# Building a nanobody interface around a tryptophan-bearing helix

A tryptophan is the most distinctive feature of this site. It lies on a helix of a bacterial HNH endonuclease, the target, with a proline just before it and a second tryptophan and an aspartate just after. HNH endonucleases are enzymes that cut DNA; the chain used here may be only one domain of one. The binder is a nanobody, a single antibody domain that reaches its target mainly through three loops, CDR1, CDR2 and CDR3.

Target sequence: MAMARHKSRRDFLTGEDFLKAEREKARKLRQTKWWRRKCASGICYYCGRKFKPSELTMDHLIPLAQGGKSVRENLVPACKECNNKKKYLMPWEWDEYLARLKGGTNES

Starting binder sequence: QVQLQESGGGLVQAGGSLRLSCAASGNISSIIAVGWYRQAPGKEREFVAGISGSITNYADSVKGRFTISRDNAKNTVYLQMNSLKPEDTAVYYCAAWVNMGGSAYWGQGTQVTVSS

Residues are numbered sequentially along each chain, not by an antibody scheme. The central tryptophan is the target's Trp92, flanked by Met90, Pro91, Trp94 and Asp95. Nearby loops add Leu61, Ile62, Pro63 and Gln66, and Lys86 adds a positive charge. In the starting model, the binder's Ala33 (CDR1), Phe47 (framework), Ser52 and Asn57 (CDR2) and Trp97 (CDR3) all lie against Trp92. Ile55 covers Met90, Asn99 meets Leu61 and Ile62, and Met100 reaches Lys86 and Pro91.

Structures and outcomes alike are computed, not measured: each effect comes from comparing how a structure prediction model rates the interfaces. Every trial modifies the incumbent, the best design so far.

Trial 1. The replacements are Ile51Thr + Ala104Lys, in CDR2 and CDR3. Predicted affinity rises, and the variant becomes the incumbent. Residue 51 only grazes the target's Trp92, before and after. Ala104 had no lasting contact, whereas Lys104 forms a salt bridge with the target's Asp95, a natural pairing of opposite charges that may explain the gain. The backbone of Met100 also picks up a hydrogen bond to Trp94. The two replacements are not separated.

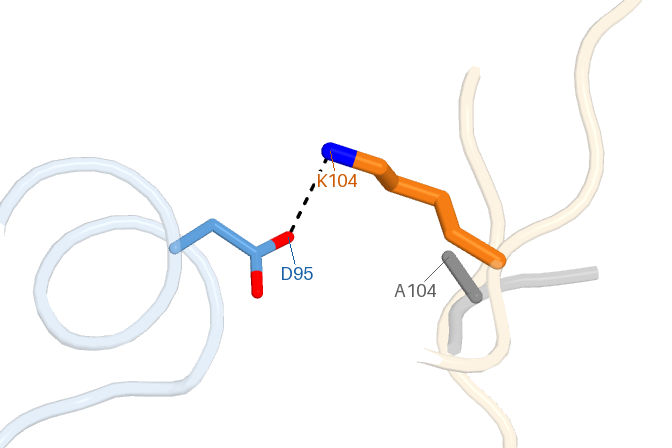
Ala104Lys in the binder, with the old side chain gray, the new one orange and the target's Asp95 blue. Throughout, dashed lines are the polar contacts of just the one model drawn; the text counts only contacts that most of the models share.

Trial 2. Gly50Met + Ser52Asp alters two CDR2 positions. The result is a large predicted loss, so the incumbent stays. Gly50 skims the target's Trp92 and Ser52 rests against it; with both changed, the model finds no placement it trusts, and the new contacts cannot be read. One inference is that a bulky side chain at 50 crowds a spot where glycine has none, but the pair cannot be untangled.

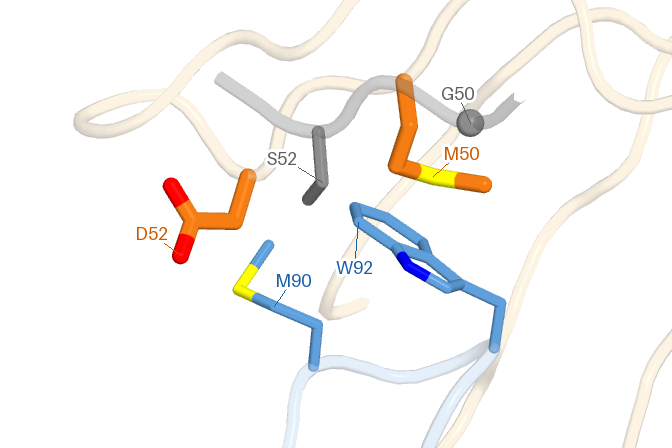
Ser52Asp and Gly50Met, with the target's Met90 and Trp92.

Trial 3. Here Ala33Gln in CDR1 joins Gly50Lys in CDR2. Predicted affinity falls steeply and the incumbent is kept. Ala33 sits on the target's Pro91, and Gly50 lies at the edge of Trp92. The variant has no dependable predicted pose. Both new side chains are much larger than the old ones, so crowding is a plausible reason, though neither is tested alone.

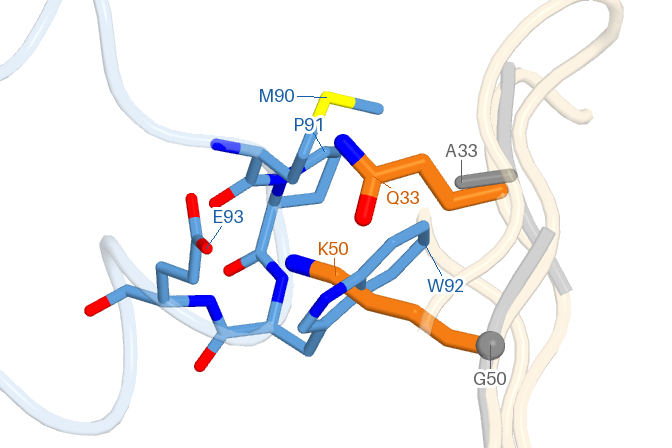
Gly50Lys and Ala33Gln laid onto the earlier design's pose, with the target's Met90, Pro91, Trp92 and Glu93.

Trial 4. Gly50Ser + Ile55Pro again falls within CDR2. A large predicted loss follows, leaving the incumbent in place. Ile55 had covered the target's Met90, while Gly50 made only light contact with Trp92. The model cannot settle the altered loop on the target. Proline restricts the backbone and may disturb the loop's shape, but the serine at 50 could also contribute.

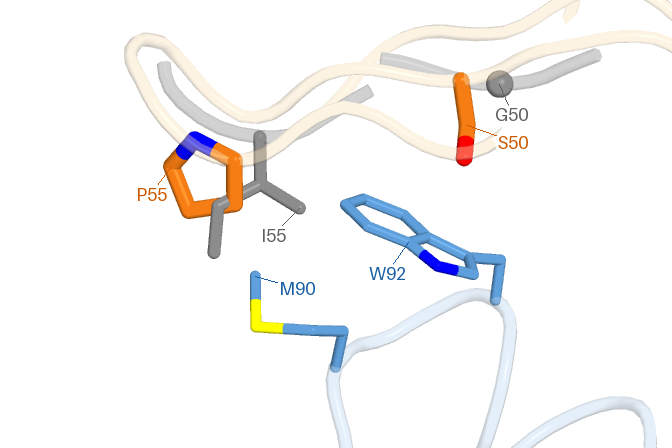
Ile55Pro and Gly50Ser, with the target's Met90 and Trp92.

Trial 5. Three CDR2 replacements come together: Gly50Asn + Ser52Trp + Ile55His. Predicted affinity drops by a large margin, and the incumbent stands. Before the change, Ser52 lay on the target's Trp92 and Ile55 on Met90. No reliable pose survives to show what the new side chains do. Histidine is more polar than isoleucine and so perhaps a poorer partner for Met90, but the blame cannot be divided.

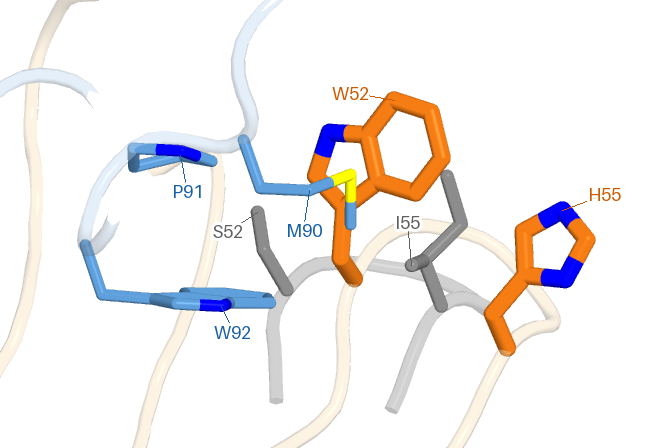
Ser52Trp and Ile55His, with the target's Met90, Pro91 and Trp92.

Trial 6. Ser52Asn + Asn57Thr + Gly101Ser touches CDR2 twice and CDR3 once. Predicted affinity is essentially unchanged, so the incumbent is retained. Thr57 keeps both the hydrogen bond to the target's Trp92 and the packing against it, as expected of another small polar side chain. Asn52 has a looser hold on Trp92 than Ser52 had, and Ser101 adds only glancing contacts, including ones to Leu61 and Lys86.

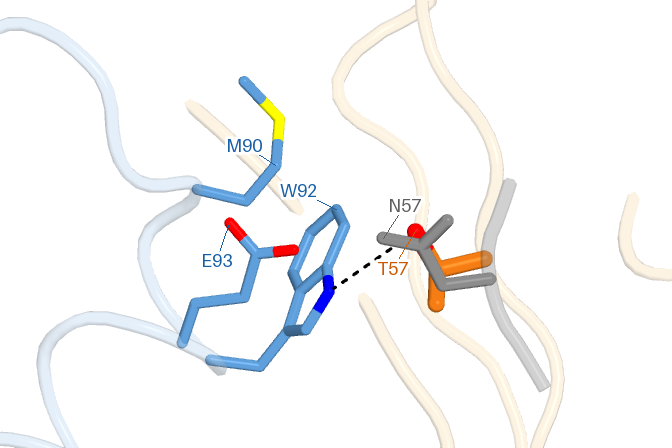
Asn57Thr, with the target's Met90, Trp92 and Glu93.

Trial 7. The set is Gly50Arg + Asn57Phe + Gly101Gln. The model predicts a large loss, and the incumbent remains. Asn57 had been hydrogen-bonded to the target's Trp92 as well as packed on it, and Gly101 had brushed Tyr46. The predicted binding mode is no longer trustworthy. Phenylalanine's side chain cannot make a hydrogen bond like asparagine's, a likely handicap, but two other bulky replacements arrive with it.

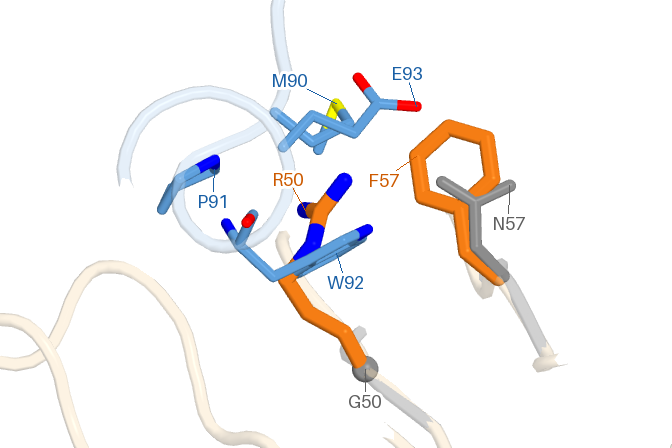
Asn57Phe and Gly50Arg laid onto the earlier design's pose, with the target's Met90, Pro91, Trp92 and Glu93.

Trial 8. Val34Leu in CDR1, Ser52Tyr in CDR2 and Trp97Met in CDR3 are made as one set, Val34Leu + Ser52Tyr + Trp97Met. Predicted affinity rises by a large step; this is the new incumbent. The binder shifts on the target. Tyr52 now packs on Gln66 and Pro91, and its broad aromatic ring probably offers more contact surface than serine did. Met97 keeps Trp92 and Asp95 but gives up Pro91 and a hydrogen bond to Asp95, which the binder's Tyr37 now supplies. Leu34, like Val34, merely grazes Trp92. Asn57 loses its hydrogen bond to Trp92, so the gain belongs to the set as a whole.

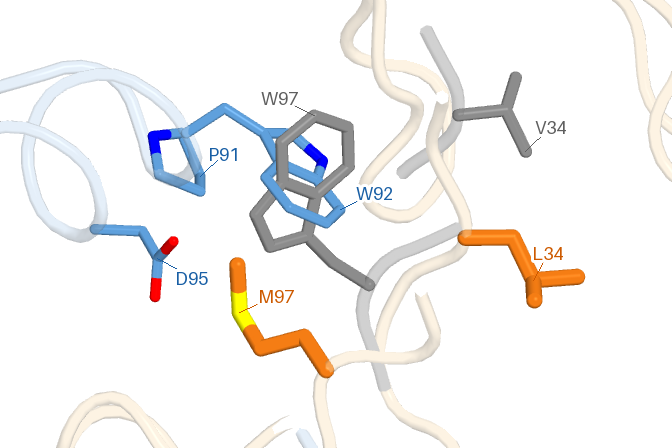
Trp97Met and Val34Leu, with the target's Pro91, Trp92 and Asp95.

Trial 9. Thr51Ile + Asn99Asp + Met100Arg combines one CDR2 replacement with two in CDR3. Predicted affinity falls heavily, and the incumbent is unchanged. Met100 had been a hub: it packed on the target's Leu61, Pro63, Lys86 and Trp94, while its backbone bonded to Leu61 and Trp94. The model offers no firm pose for the variant. Arginine would bring a positive charge close to Lys86, a possible source of repulsion, though the other two replacements may matter too.

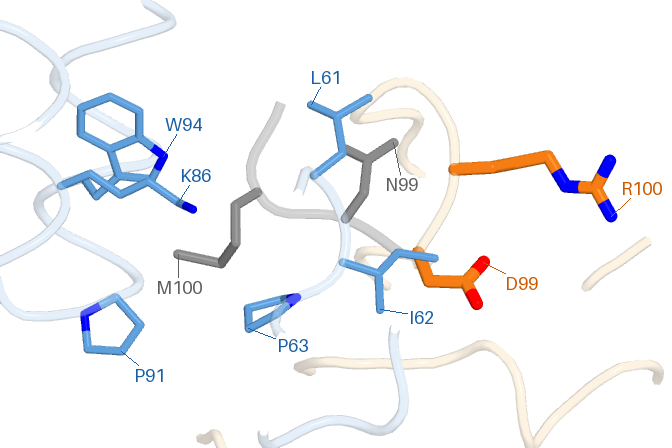
Met100Arg and Asn99Asp laid onto the earlier design's pose, with the target's Leu61, Ile62, Pro63, Lys86, Pro91 and Trp94.

Trial 10. Thr56Ile + Met97Trp + Asn99Asp restores the starting residue at 97 and changes two others. There is a predicted gain, and the variant becomes the incumbent. Trp97 packs on the target's Pro91, Trp92 and Asp95 and regains the hydrogen bond to Asp95; a large aromatic side chain that can also hydrogen-bond seems well matched here. Asp99 holds Leu61 just as Asn99 did, and Ile56 has no lasting contact. Tyr52 now also reaches Met90 and Trp92, and Ala33 returns to Pro91, while Tyr37 lets go of Trp92 and Asp95. No single replacement can claim the gain.

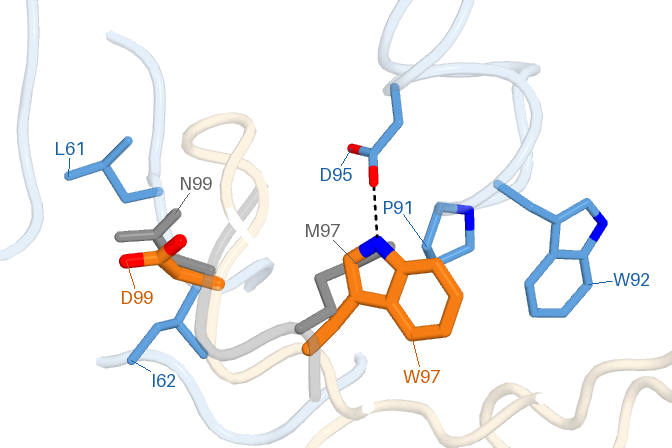
Met97Trp and Asn99Asp, with the target's Leu61, Ile62, Pro91, Trp92 and Asp95.

Trial 11. Gly50Met + Lys104Tyr pairs a CDR2 change with one in CDR3. The predicted loss is large, so the incumbent holds. Lys104 had formed the salt bridge with the target's Asp95, which an uncharged tyrosine cannot replace. That may count against the variant, but Gly50 beside Trp92 changes at the same time, and the model gives no pose firm enough to tell the two apart.

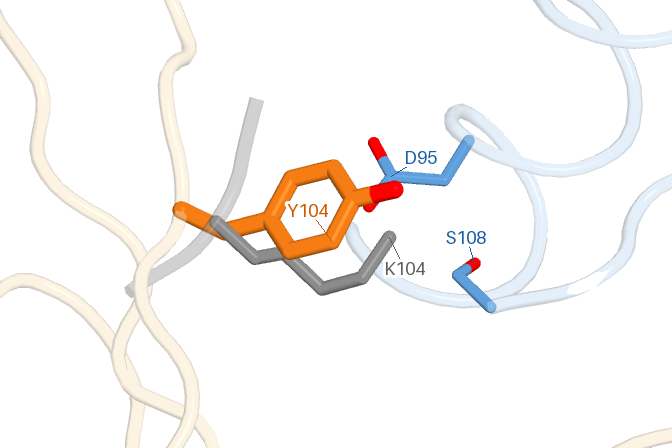
Lys104Tyr laid onto the earlier design's pose, with the target's Asp95 and Ser108.

Trial 12. The trio Ile32Thr + Asp99Phe + Met100Ala spans CDR1 and CDR3. Predicted affinity falls far, and the incumbent stays. This time the contacts can be read, in a shifted pose. Ala100 only skims the target's Gln66 and Lys86, having lost Met100's packing on Pro63, Pro91 and Trp94 and its backbone bonds to Leu61 and Trp94. Alanine is probably too small to fill that space. Phe99 gains Ile62 and Pro63 beside Leu61, yet Thr32 loosens its hold on Gln66 and Tyr52 loses that residue altogether.

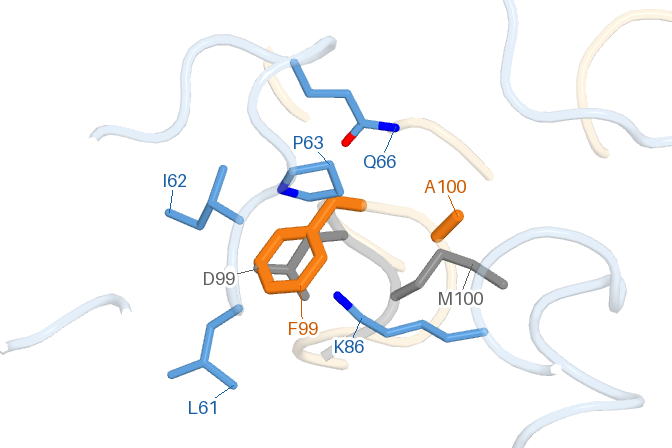
Met100Ala and Asp99Phe, with the old binder laid onto the new pose and the target's Leu61, Ile62, Pro63, Gln66 and Lys86.

Trial 13. Thr51Asn + Tyr52His + Asn57Leu makes three changes in CDR2. A large predicted loss results, and the incumbent is kept. Tyr52 had spanned the target's Gln66, Met90, Pro91 and Trp92, and Asn57 had been both bonded to Trp92 and packed on it. The variant's placement is too uncertain to interpret. Leucine's side chain cannot make a hydrogen bond, one likely cost among several possible ones.

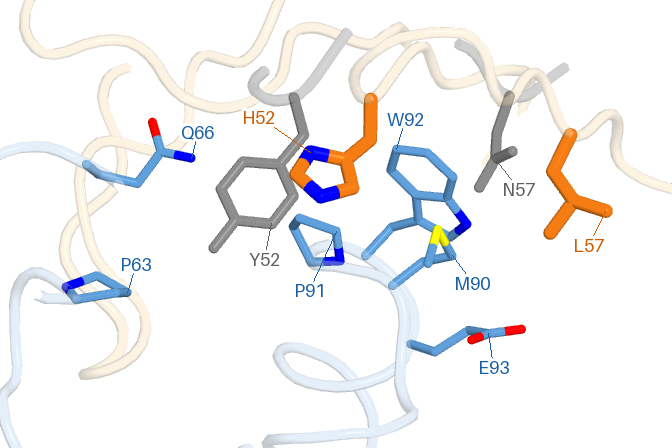
Tyr52His and Asn57Leu, with the target's Pro63, Gln66, Met90, Pro91, Trp92 and Glu93.

Trial 14. Ala33Phe in CDR1 accompanies Tyr52Arg and Gly53His in CDR2, written together as Ala33Phe + Tyr52Arg + Gly53His. Predicted affinity collapses, and the incumbent survives. Ala33 had lain snugly on the target's Pro91, Tyr52 had covered four target residues, and Gly53 had brushed Gln66. The model no longer commits to a pose. Phenylalanine is far bulkier than alanine and may not fit against Pro91, but its effect is not isolated.

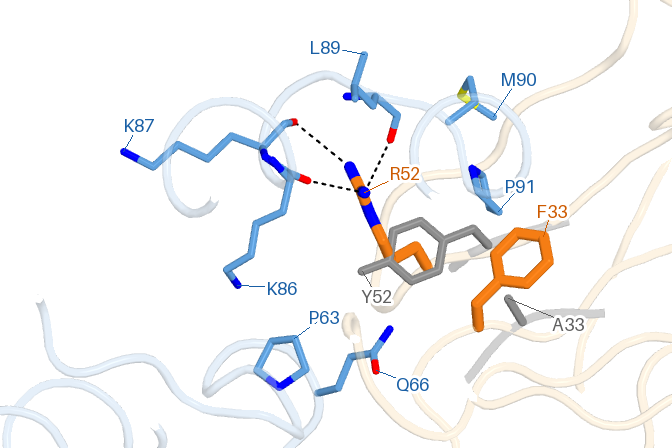
Tyr52Arg and Ala33Phe, with the target's Pro63, Gln66, Lys86, Lys87, Leu89, Met90 and Pro91.

Trial 15. Thr51Ile + Tyr52Glu replaces neighbors in CDR2. Predicted affinity falls, by less than a collapse, and the incumbent stays. Residue 51 grazes the target's Trp92 either way. Glu52 still packs on Met90, Pro91 and Trp92 and even gains a hydrogen bond to Gln66. What it lacks is an aromatic ring, and its negative charge probably suits this largely nonpolar patch less well.

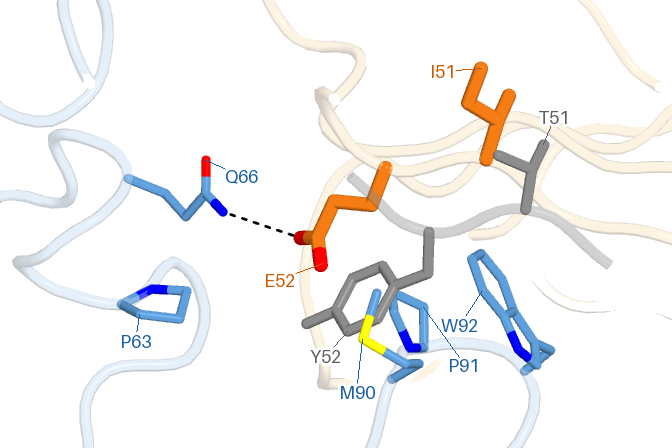
Tyr52Glu and Thr51Ile, with the target's Pro63, Gln66, Met90, Pro91 and Trp92.

Trial 16. Tyr52Ser + Gly53Asp + Val98Ser changes two CDR2 positions and one in CDR3. There is a plain predicted loss, and the incumbent is retained. The binder moves: Ser52 now meets only the target's Ile62, Asp53 forms a salt bridge with Lys69, and the backbone of residue 98 bonds to Tyr45. Against these gains, Ala33 leaves Pro91 and Trp97 loses its hydrogen bond to Asp95. Serine is too small to cover what tyrosine did, and the new salt bridge apparently does not compensate.

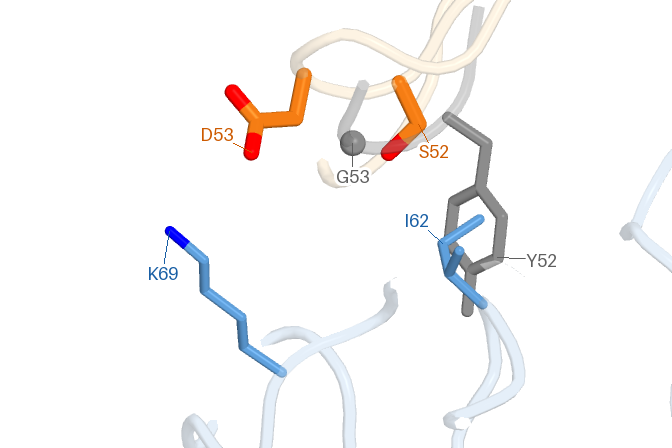
Tyr52Ser and Gly53Asp, with the old binder laid onto the new pose and the target's Ile62 and Lys69.

Trial 17. Gly53Asp + Ile55Leu + Gly102Asp covers CDR2 and CDR3. The predicted loss is large, and the incumbent stands. Leu55 still packs on the target's Met90, so that contact does not explain the drop. Neither new aspartate finds a steady partner, and Asp102 replaces a glycine that brushed Asp95, where like charges may repel. The pose shifts as well, costing Ile32 and Tyr52 their packing on Gln66 and Asp99 its hold on Leu61.

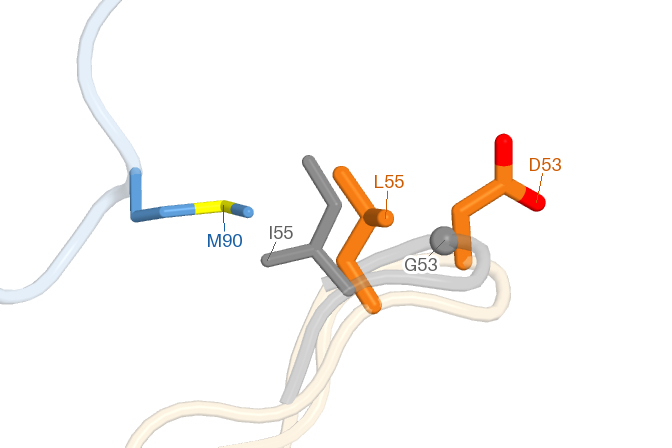
Ile55Leu and Gly53Asp, with the old binder laid onto the new pose and the target's Met90.

Trial 18. Tyr52Ile + Asp99Tyr exchanges one residue in each of CDR2 and CDR3. Predicted affinity falls sharply, and the incumbent is unchanged. Ile52 still packs on the target's Pro91 and Trp92 but loses Gln66 and Met90, perhaps because it is smaller than tyrosine. Tyr99 adds Ile62 to Leu61, yet Met100 loses its packing on Pro63 and its backbone bond to Trp94. The contacts do not show which replacement costs more.

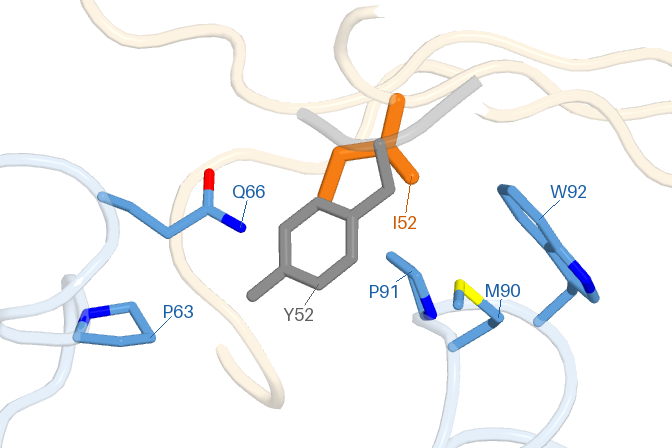
Tyr52Ile, with the target's Pro63, Gln66, Met90, Pro91 and Trp92.

The best design overall is the one adopted in trial 10. It differs from the start by Val34Leu, Ile51Thr, Ser52Tyr, Thr56Ile, Asn99Asp and Ala104Lys, and its predicted affinity is far higher.

Final binder sequence: QVQLQESGGGLVQAGGSLRLSCAASGNISSIIALGWYRQAPGKEREFVAGTYGSIINYADSVKGRFTISRDNAKNTVYLQMNSLKPEDTAVYYCAAWVDMGGSKYWGQGTQVTVSS

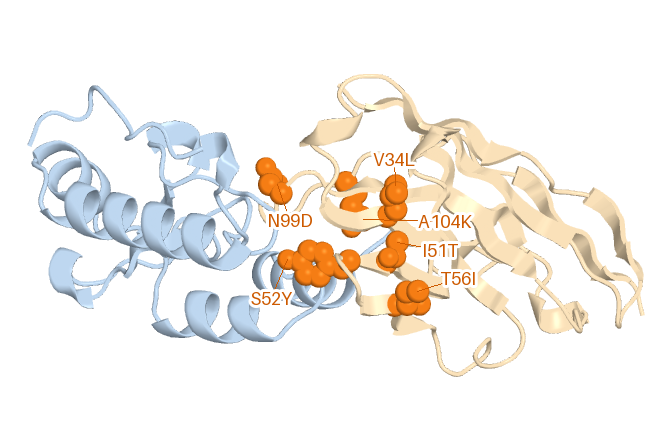
The whole final complex, with the target pale blue, the binder pale orange and the side chains that differ from the start shown as orange spheres.

What does this target want from a binder? The predictions favor broad, largely nonpolar cover over Met90, Pro91 and Trp92, pinned at the edges by a few polar contacts. At position 52, tyrosine suits the patch best: it arrived with the largest gain, and every later set that removed it, for histidine, arginine, glutamate, serine or isoleucine, lost predicted affinity. At 97, tryptophan covers Pro91 and Trp92 and bonds to Asp95, although methionine was also present in an improved design. Lysine at 104 answers the charge of Asp95.

Position 57 favors a small polar side chain that can hydrogen-bond to Trp92: threonine kept pace with asparagine, while phenylalanine and leucine appeared only in sets that failed badly. Methionine at 100 fills the space among Pro63, Lys86, Pro91 and Trp94, and the sets with arginine or alanine there did poorly. Asparagine or aspartate can serve at 99, whereas larger aromatic residues gained contacts without any predicted benefit.

Some positions seem to want restraint. Every set that gave residue 50 a side chain brought a large predicted loss, as did both sets that enlarged Ala33. Ile55 is best left alone, since even leucine, which kept its contact, came in a failing set. Added aspartates near Asp95 also look unwise. Most of these replacements were tried in company, so such cautions are strong suspicions, not isolated effects, and all of them await a test at the bench.